The binder covered one face of the β-sheet of small ribosomal subunit protein bS6 from a candidate division WOR-3 bacterium, along with a neighbouring loop. This surface mixes exposed hydrophobic side chains with charged ones, and the 66-residue minibinder laid two helices across it.

Target: MRNYEMVVILDTALADTDRDSLIGKLKNIIEKKGKLQAMEIWGKRELAYEINHRKEGFYVIFNFEAPPETINELKQEIRMNKSYLRELIVRK

Starting binder: QQQQQQEEEMNEKVRAKALAALDYLIPNLSRLEDDGDDGEPDPEYQIYENMYNMNLKIIREELKKQ

Backbone model:
Amino acid sequence: MRNYEMVVILDTALADTDRDSLIGKLKNIIEKKGKLQAMEIWGKRELAYEINHRKEGFYVIFNFEAPPETINELKQEIRMNKSYLRELIVRK
Amino acid sequence: QQQQQQEEEMNEKVRAKALAALDYLIPNLSRLEDDGDDGEPDPEYQIYENMYNMNLKIIREELKKQ
Repeated sequence: MRNYEMVVILDTALADTDRDSLIGKLKNIIEKKGKLQAMEIWGKRELAYEINHRKEGFYVIFNFEAPPETINELKQEIRMNKSYLRELIVRK
Repeated sequence: QQQQQQEEEMNEKVRAKALAALDYLIPNLSRLEDDGDDGEPDPEYQIYENMYNMNLKIIREELKKQ
């Protein structure tokens, strides 16, 4: 198990319930074989440059412990949904 | 009061600058990680990672003041 930090920027056009559902999916993937240590909801913030015609993004930061296969599952989930404007996973 | 208002404006500019830096760092770090994912040590990645960590810390500290 290794420590990771994940930053996701979500599309602000999402309804609150849809956004919460996506966040929940990411939490479930982490908790399947790992442990969520912290989640920071920074909320809607102005972007430095437009992404997919959006000037704002919804920032969520996850700090978690997980085996490497969890990282592949997270990347797969994020790649499949265009509502994720950006993602980054950093090993801590 | 005027110094406190000027300090708050400076803090807001620092936070906005850190967020902007983060926005530029994210795709660069993600791209470098993909290119060197098979355990390649990359000094450029470490530089960007250090900048990422620094800006994230700034944003966290500023959000705690709210």

The structures, and the effect of every edit, were inferred by computation rather than measured. Each trial edited the running best and was compared with it.

The first trial was Tyr24→Glu, in helix 1, where the tyrosine lay against Ala48 and Tyr49 in the target's loop. The binder bearing it was predicted to stick far worse than the starting design, and had no reliable placement on the target. A charged side chain is probably a poor substitute for a ring covering those residues.

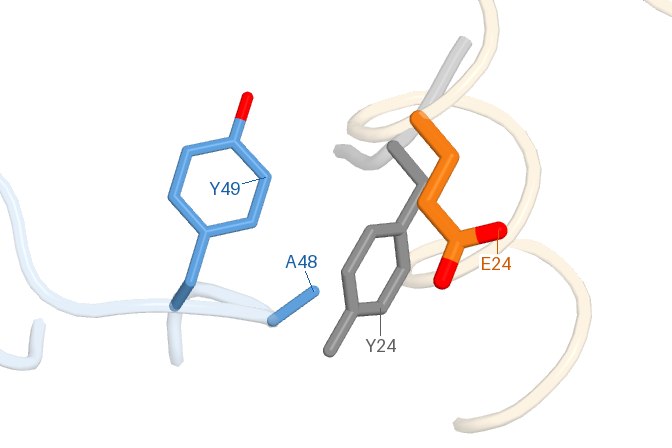
Tyr24→Glu beside target Ala48 and Tyr49, with the old side chain in gray, the new one in orange and target residues in blue. In every panel, a dashed line is a polar contact in that particular model; the description keeps to bonds found in a majority of the models.

Next came Ser30→Tyr, at a helix 1 position that only grazed target Glu87 and Leu88. Introducing it lowered the predicted affinity sharply, leaving the binding mode uncertain. The ring may be too bulky for a spot so near the sheet.

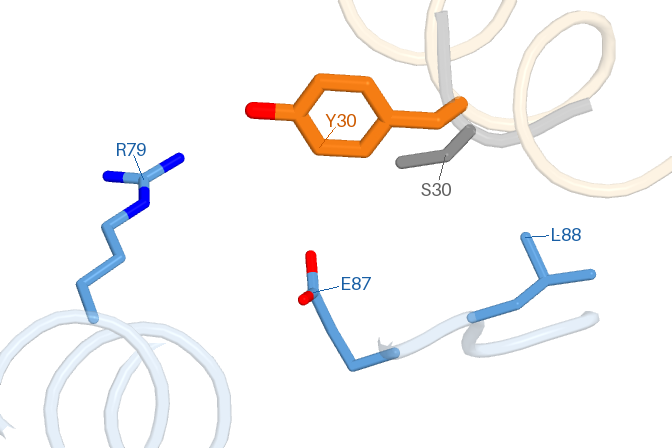
Ser30→Tyr with target Arg79, Glu87 and Leu88.

Leu19→Ile altered a helix 1 residue resting against target Trp42 and Arg45. Checked in silico, it looked like a major downgrade, with no dependable bound structure. Isoleucine is just as greasy but branches nearer the backbone, so shape probably matters here.

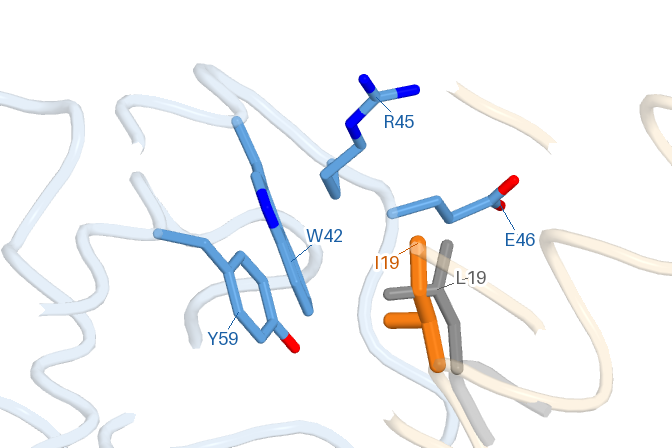
Leu19→Ile with target Trp42, Arg45, Glu46 and Tyr59.

Leu63→Ala shortened a helix 2 residue that also met target Trp42. The variant was expected to bind far less tightly than the running best, and could not be placed with confidence. A lone methyl group presumably leaves part of the tryptophan uncovered.

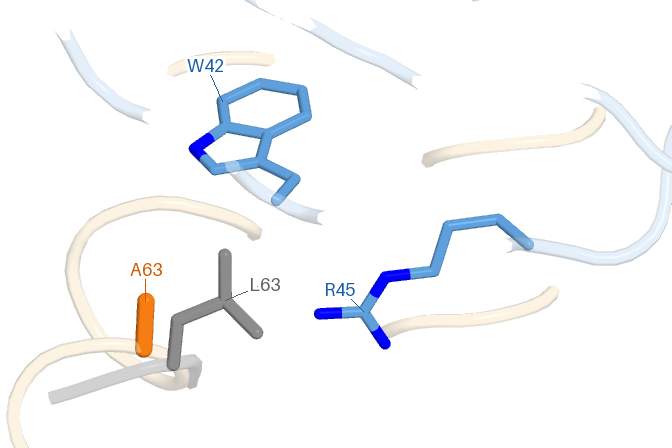
Leu63→Ala with target Trp42 and Arg45.

Tyr45→Phe/Tyr52→Asp changed two helix 2 residues. Tyr45 just brushed target Val90, whereas Tyr52 hydrogen-bonded to target Glu5 and lay against it, Val7, Leu88 and Val90. Swapping in the pair left a much weaker predicted binder with no settled position. The edits were not separated, but I would suspect Asp52, which removes a well-surrounded ring and puts an acid near another acid.

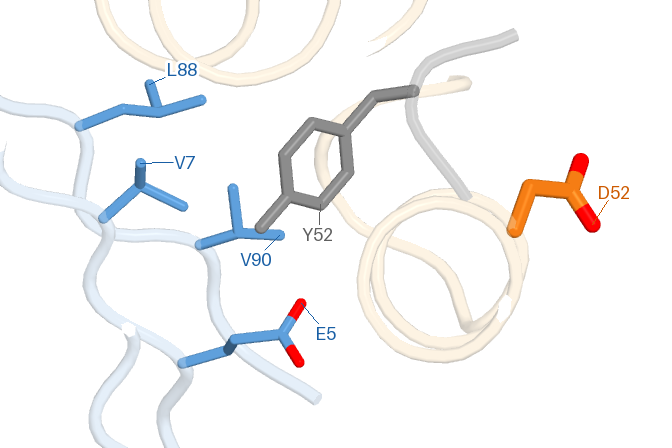
Tyr52→Asp, laid onto the earlier design's pose, with target Glu5, Val7, Leu88 and Val90.

Leu56→Asn replaced another helix 2 contact with target Trp42. This binder was predicted to stick far worse than the running best, and no trustworthy complex emerged. Asparagine is close to leucine in size, but its amide needs hydrogen-bond partners that a largely nonpolar contact is unlikely to supply.

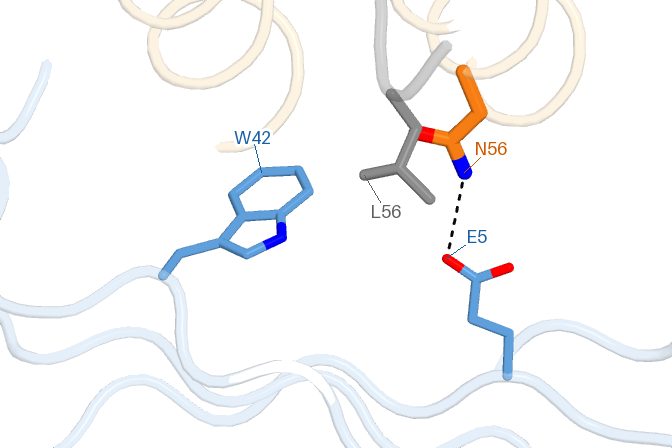
Leu56→Asn with target Glu5 and Trp42.

Leu22→Val trimmed a residue that reached target Trp42 from helix 1. The edit cut the computed affinity steeply and left the docking unresolved. Valine is shorter and less comfortable in a helix, and either could be responsible.

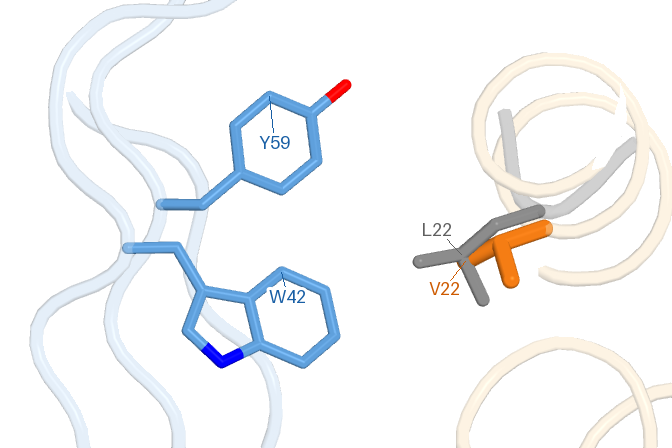
Leu22→Val with target Trp42 and Tyr59.

Asp23→Asn/Tyr52→Ser involved both helices. Asp23 sat against target Ala48 and hydrogen-bonded to its backbone and to target Tyr59, while its own backbone bonded to target Tyr49. Tyr52 covered the target's Val7, Leu88 and Val90 patch. In silico, the pair looked like a severe downgrade, without a credible bound arrangement. Asparagine is a weaker hydrogen-bond acceptor than aspartate and serine cannot fill a ring's space, so either or both may have hurt.

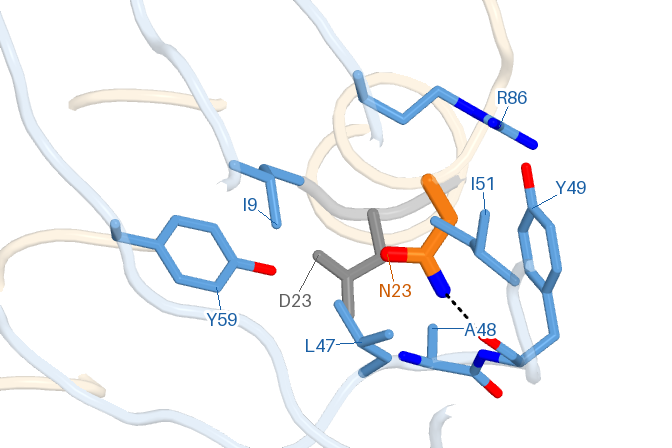
Asp23→Asn with target Ile9, Leu47, Ala48, Tyr49, Ile51, Tyr59 and Arg86.

In Ile26→Leu/Ser30→Asp, the isoleucine had leaned on target Arg86 and Leu88, and the serine had skimmed target Glu87 and Leu88. The variant was expected to bind much less tightly, and its placement was unreliable. Leucine might fit the space poorly, or the aspartate might be repelled by target Glu87; the trial could not distinguish these.

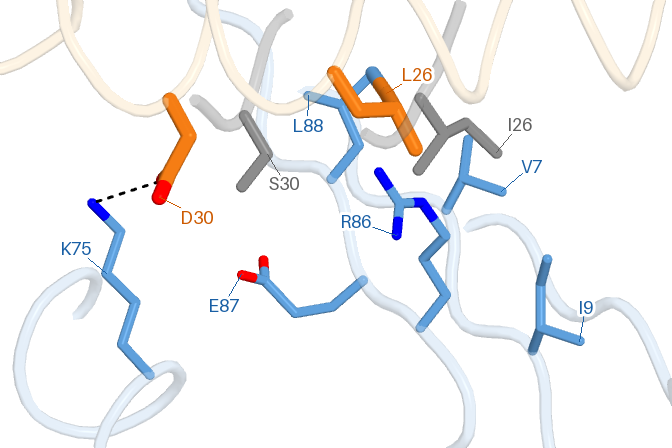
Ile26→Leu/Ser30→Asp with target Val7, Ile9, Lys75, Arg86, Glu87 and Leu88.

Tyr52→Trp enlarged the ring that sat among target Glu5, Val7, Leu88 and Val90. Swapping it in gave a far weaker predicted binder with no clear binding mode. Aromatic character was evidently not enough. Together with the aspartate and serine variants, this suggests a site suited to tyrosine's size and to the hydroxyl it offers target Glu5.

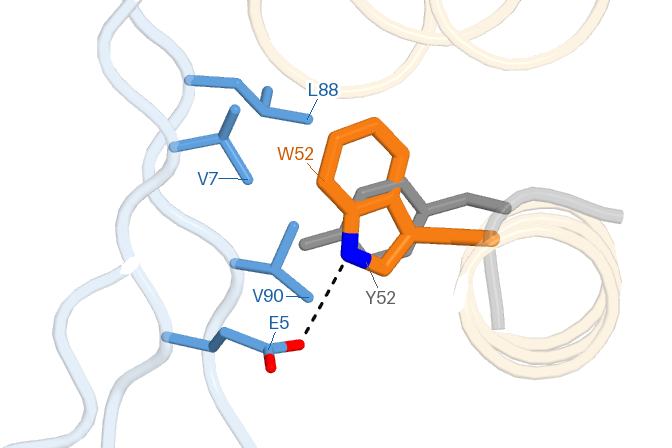
Tyr52→Trp with target Glu5, Val7, Leu88 and Val90.

Glu33→Gln neutralised a helix 1 residue that formed a salt bridge with target Lys75. The binder bearing it was predicted to stick better, and became the running best. The glutamine hydrogen-bonded to the backbone of target Ile89 instead. An amide can donate hydrogen bonds, which a carboxylate cannot, and this backbone contact may be worth more than an ion pair competing with water.

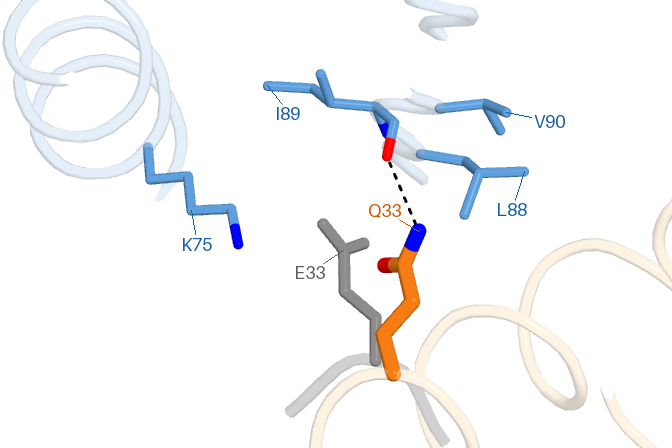
Glu33→Gln with target Lys75, Leu88, Ile89 and Val90.

Ser30→Ile followed, the serine now only brushing target Leu88. Introducing it lowered the predicted affinity greatly, so it was dropped. The isoleucine made only glancing contact with target Arg86, Glu87 and Leu88, while binder Tyr24 lost its packing against target Ala48 and binder Tyr52 its packing against target Glu5. In this design, the added bulk may have nudged the binder out of position.

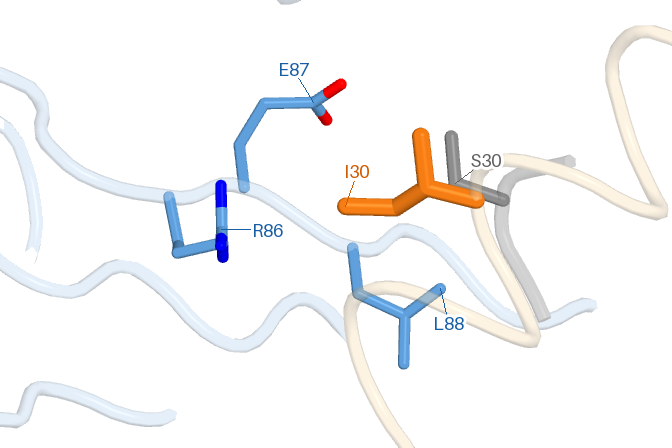
Ser30→Ile with target Arg86, Glu87 and Leu88.

Asp23→Gly/Gln33→Glu removed the side chain bonded to target Ala48 and Tyr59, and reversed the edit that had reached target Ile89. The calculation showed a large downgrade, with no convincing complex. Since Glu33 had been compatible with a defined interface in the starting design, glycine is the likelier cause, as it both gives up hydrogen bonds and loosens a helix.

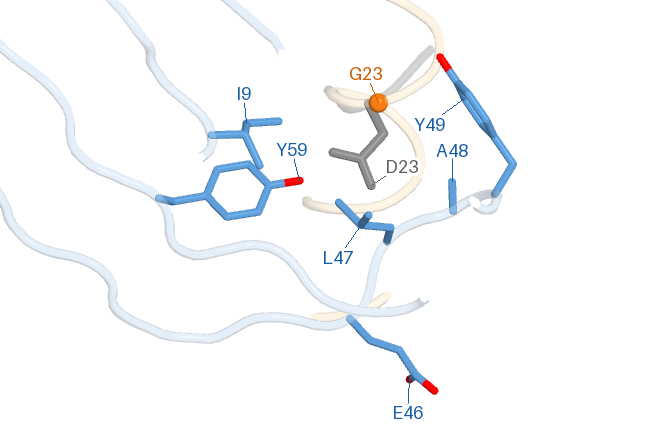
Asp23→Gly with target Ile9, Glu46, Leu47, Ala48, Tyr49 and Tyr59.

Gln6→Ala/Leu56→Met combined a helix 1 position that had no steady target contact with a leucine lying against target Trp42. The variant was expected to bind more tightly than the running best, and both edits were carried forward. Ala6 stayed clear of the target, while Met56 kept the tryptophan contact and also reached target Ile61. Unlike asparagine, methionine adds reach while staying nonpolar, which plausibly explains the gain, although alanine may have helped by stabilising its helix.

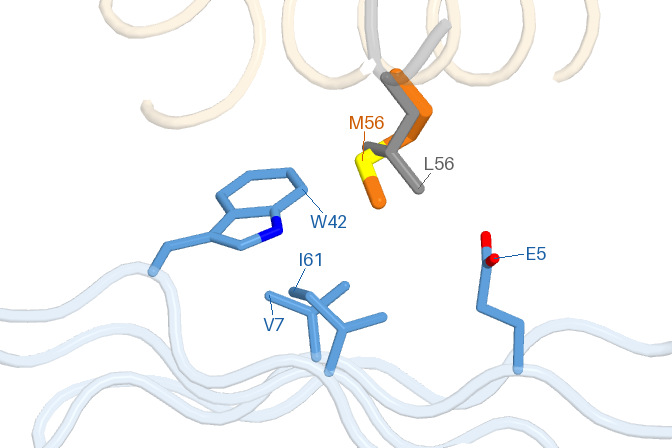
Leu56→Met with target Glu5, Val7, Trp42 and Ile61.

Arg15→Leu/Ala16→Lys changed adjacent helix 1 residues. Arg15 sat near the like-charged target Arg45, and Ala16 had no lasting contact. Swapping in the pair made a stronger predicted binder, which took over as the running best. Leu15 touched target Arg45 only lightly, and Lys16 formed a salt bridge with target Glu46. Moving the positive charge one position along seems to have traded a repulsion for an attraction, though each edit's share is unknown.

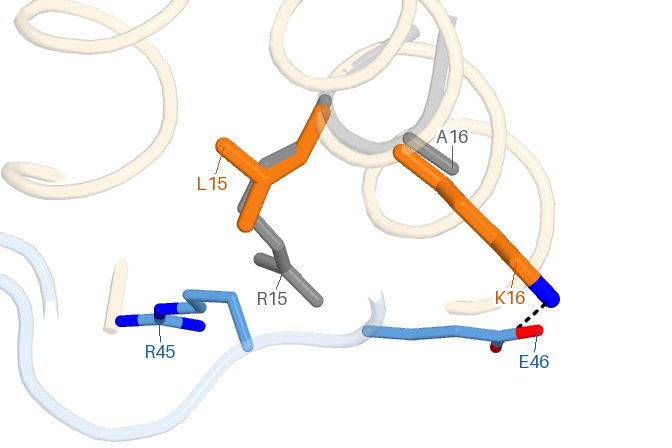
Arg15→Leu/Ala16→Lys with target Arg45 and Glu46.

Pro27→Ala/Gly36→Leu paired a helix 1 proline that grazed target Tyr49 with a loop glycine that made no steady contact. This binder was predicted to stick about as well as the running best, and was not kept. Ala27 still grazed the tyrosine, and Leu36 found no partner. Binder Ile26 gained contact with target Val7 and binder Ser30 bonded to the backbone of target Glu87, but these additions brought no apparent benefit.

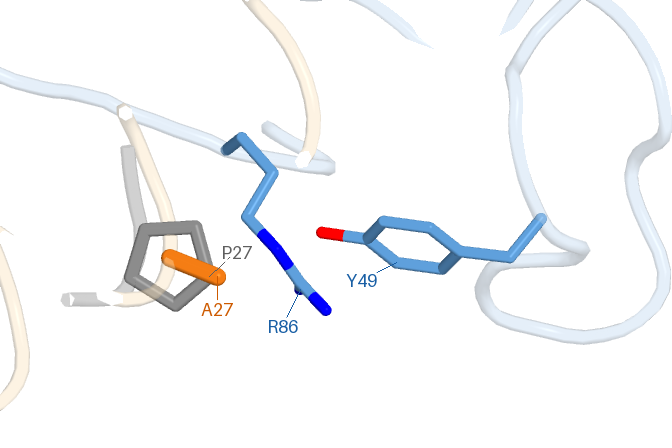
Pro27→Ala with target Tyr49 and Arg86.

Tyr24→Lys/Asn53→Asp replaced the ring against target Ala48 and Tyr49, along with a helix 2 asparagine hydrogen-bonded to target Lys92. The pair lowered the predicted affinity and was discarded. Lys24 held on to target Ala48 but lost Tyr49, Asp53 made a salt bridge with target Lys92, and binder Leu19 picked up target Tyr59. Given the earlier glutamate result, the missing ring is the likelier culprit, though it was not isolated here.

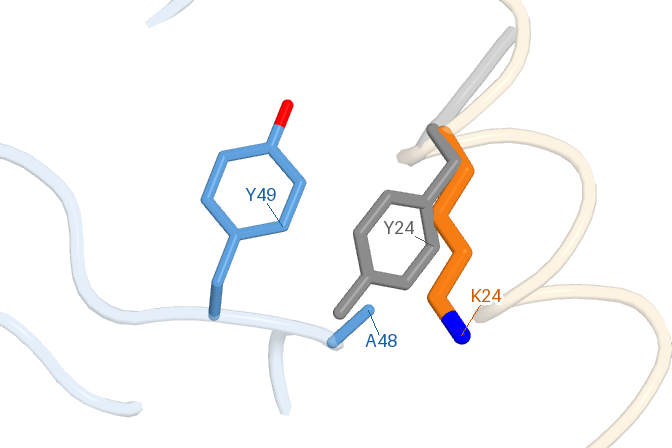
Tyr24→Lys with target Ala48 and Tyr49.

Ala18→Thr/Ser30→Ile changed a helix 1 alanine with no steady target contact and the serine skimming target Leu88. In silico it looked like a wash, so the running best stayed. Thr18 did not engage the target, and Ile30 only brushed target Glu87 and Leu88. The contacts do not explain why isoleucine was tolerated this time; Thr18 or the edits adopted in between could be responsible.

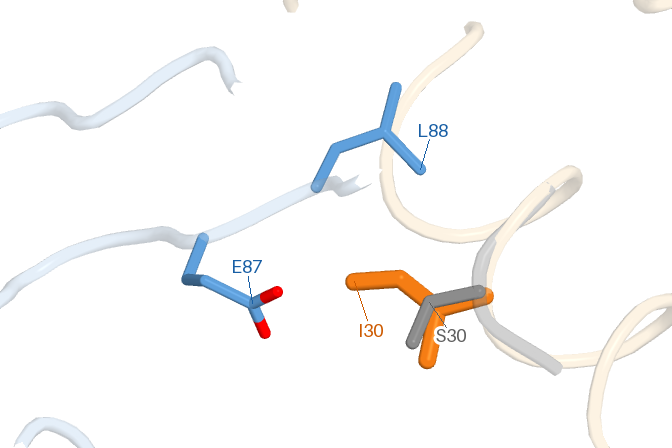
Ser30→Ile with target Glu87 and Leu88.

The best design overall carried Gln6→Ala/Arg15→Leu/Ala16→Lys/Glu33→Gln/Leu56→Met. It had a confidently modelled interface and was predicted to bind far better than the starting design.

Final binder: QQQQQAEEEMNEKVLKKALAALDYLIPNLSRLQDDGDDGEPDPEYQIYENMYNMNMKIIREELKKQ

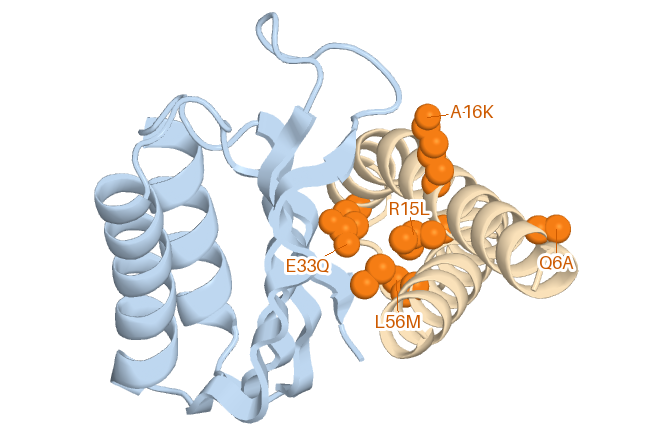
The whole final complex, with the target in pale blue, the binder in pale orange and side chains that differ from the start as orange spheres.

The predictions favored, above all, a well-fitted nonpolar cluster around target Trp42, built from binder Leu19, Leu22, Met56, Ile59 and Leu63, with the methionine extending to target Ile61. On the other hydrophobic patch, they favored binder Tyr52 over target Val7, Leu88 and Val90 with its hydroxyl at target Glu5, joined at target Leu88 by binder Ile26 and Leu29. At the target's loop, the preferred designs kept a hydrogen-bonding aspartate at binder position 23 and an aromatic ring at 24.

Around these anchors, the predictions favored a neutral amide at binder position 33 for the backbone of target Ile89, and a lysine at 16 for target Glu46 together with an uncharged residue at 15. Binder Arg60 bridged target Glu5 and Glu40 in both the starting and final designs, but was never varied, nor were binder Leu29 and Ile59. The changes to avoid, by these predictions, were shorter, β-branched or polar replacements for the leucines around target Trp42, a charge at binder position 24, and a residue much larger or smaller than tyrosine at 52. Serine remained the safest choice at binder position 30, where no replacement tried brought a predicted gain.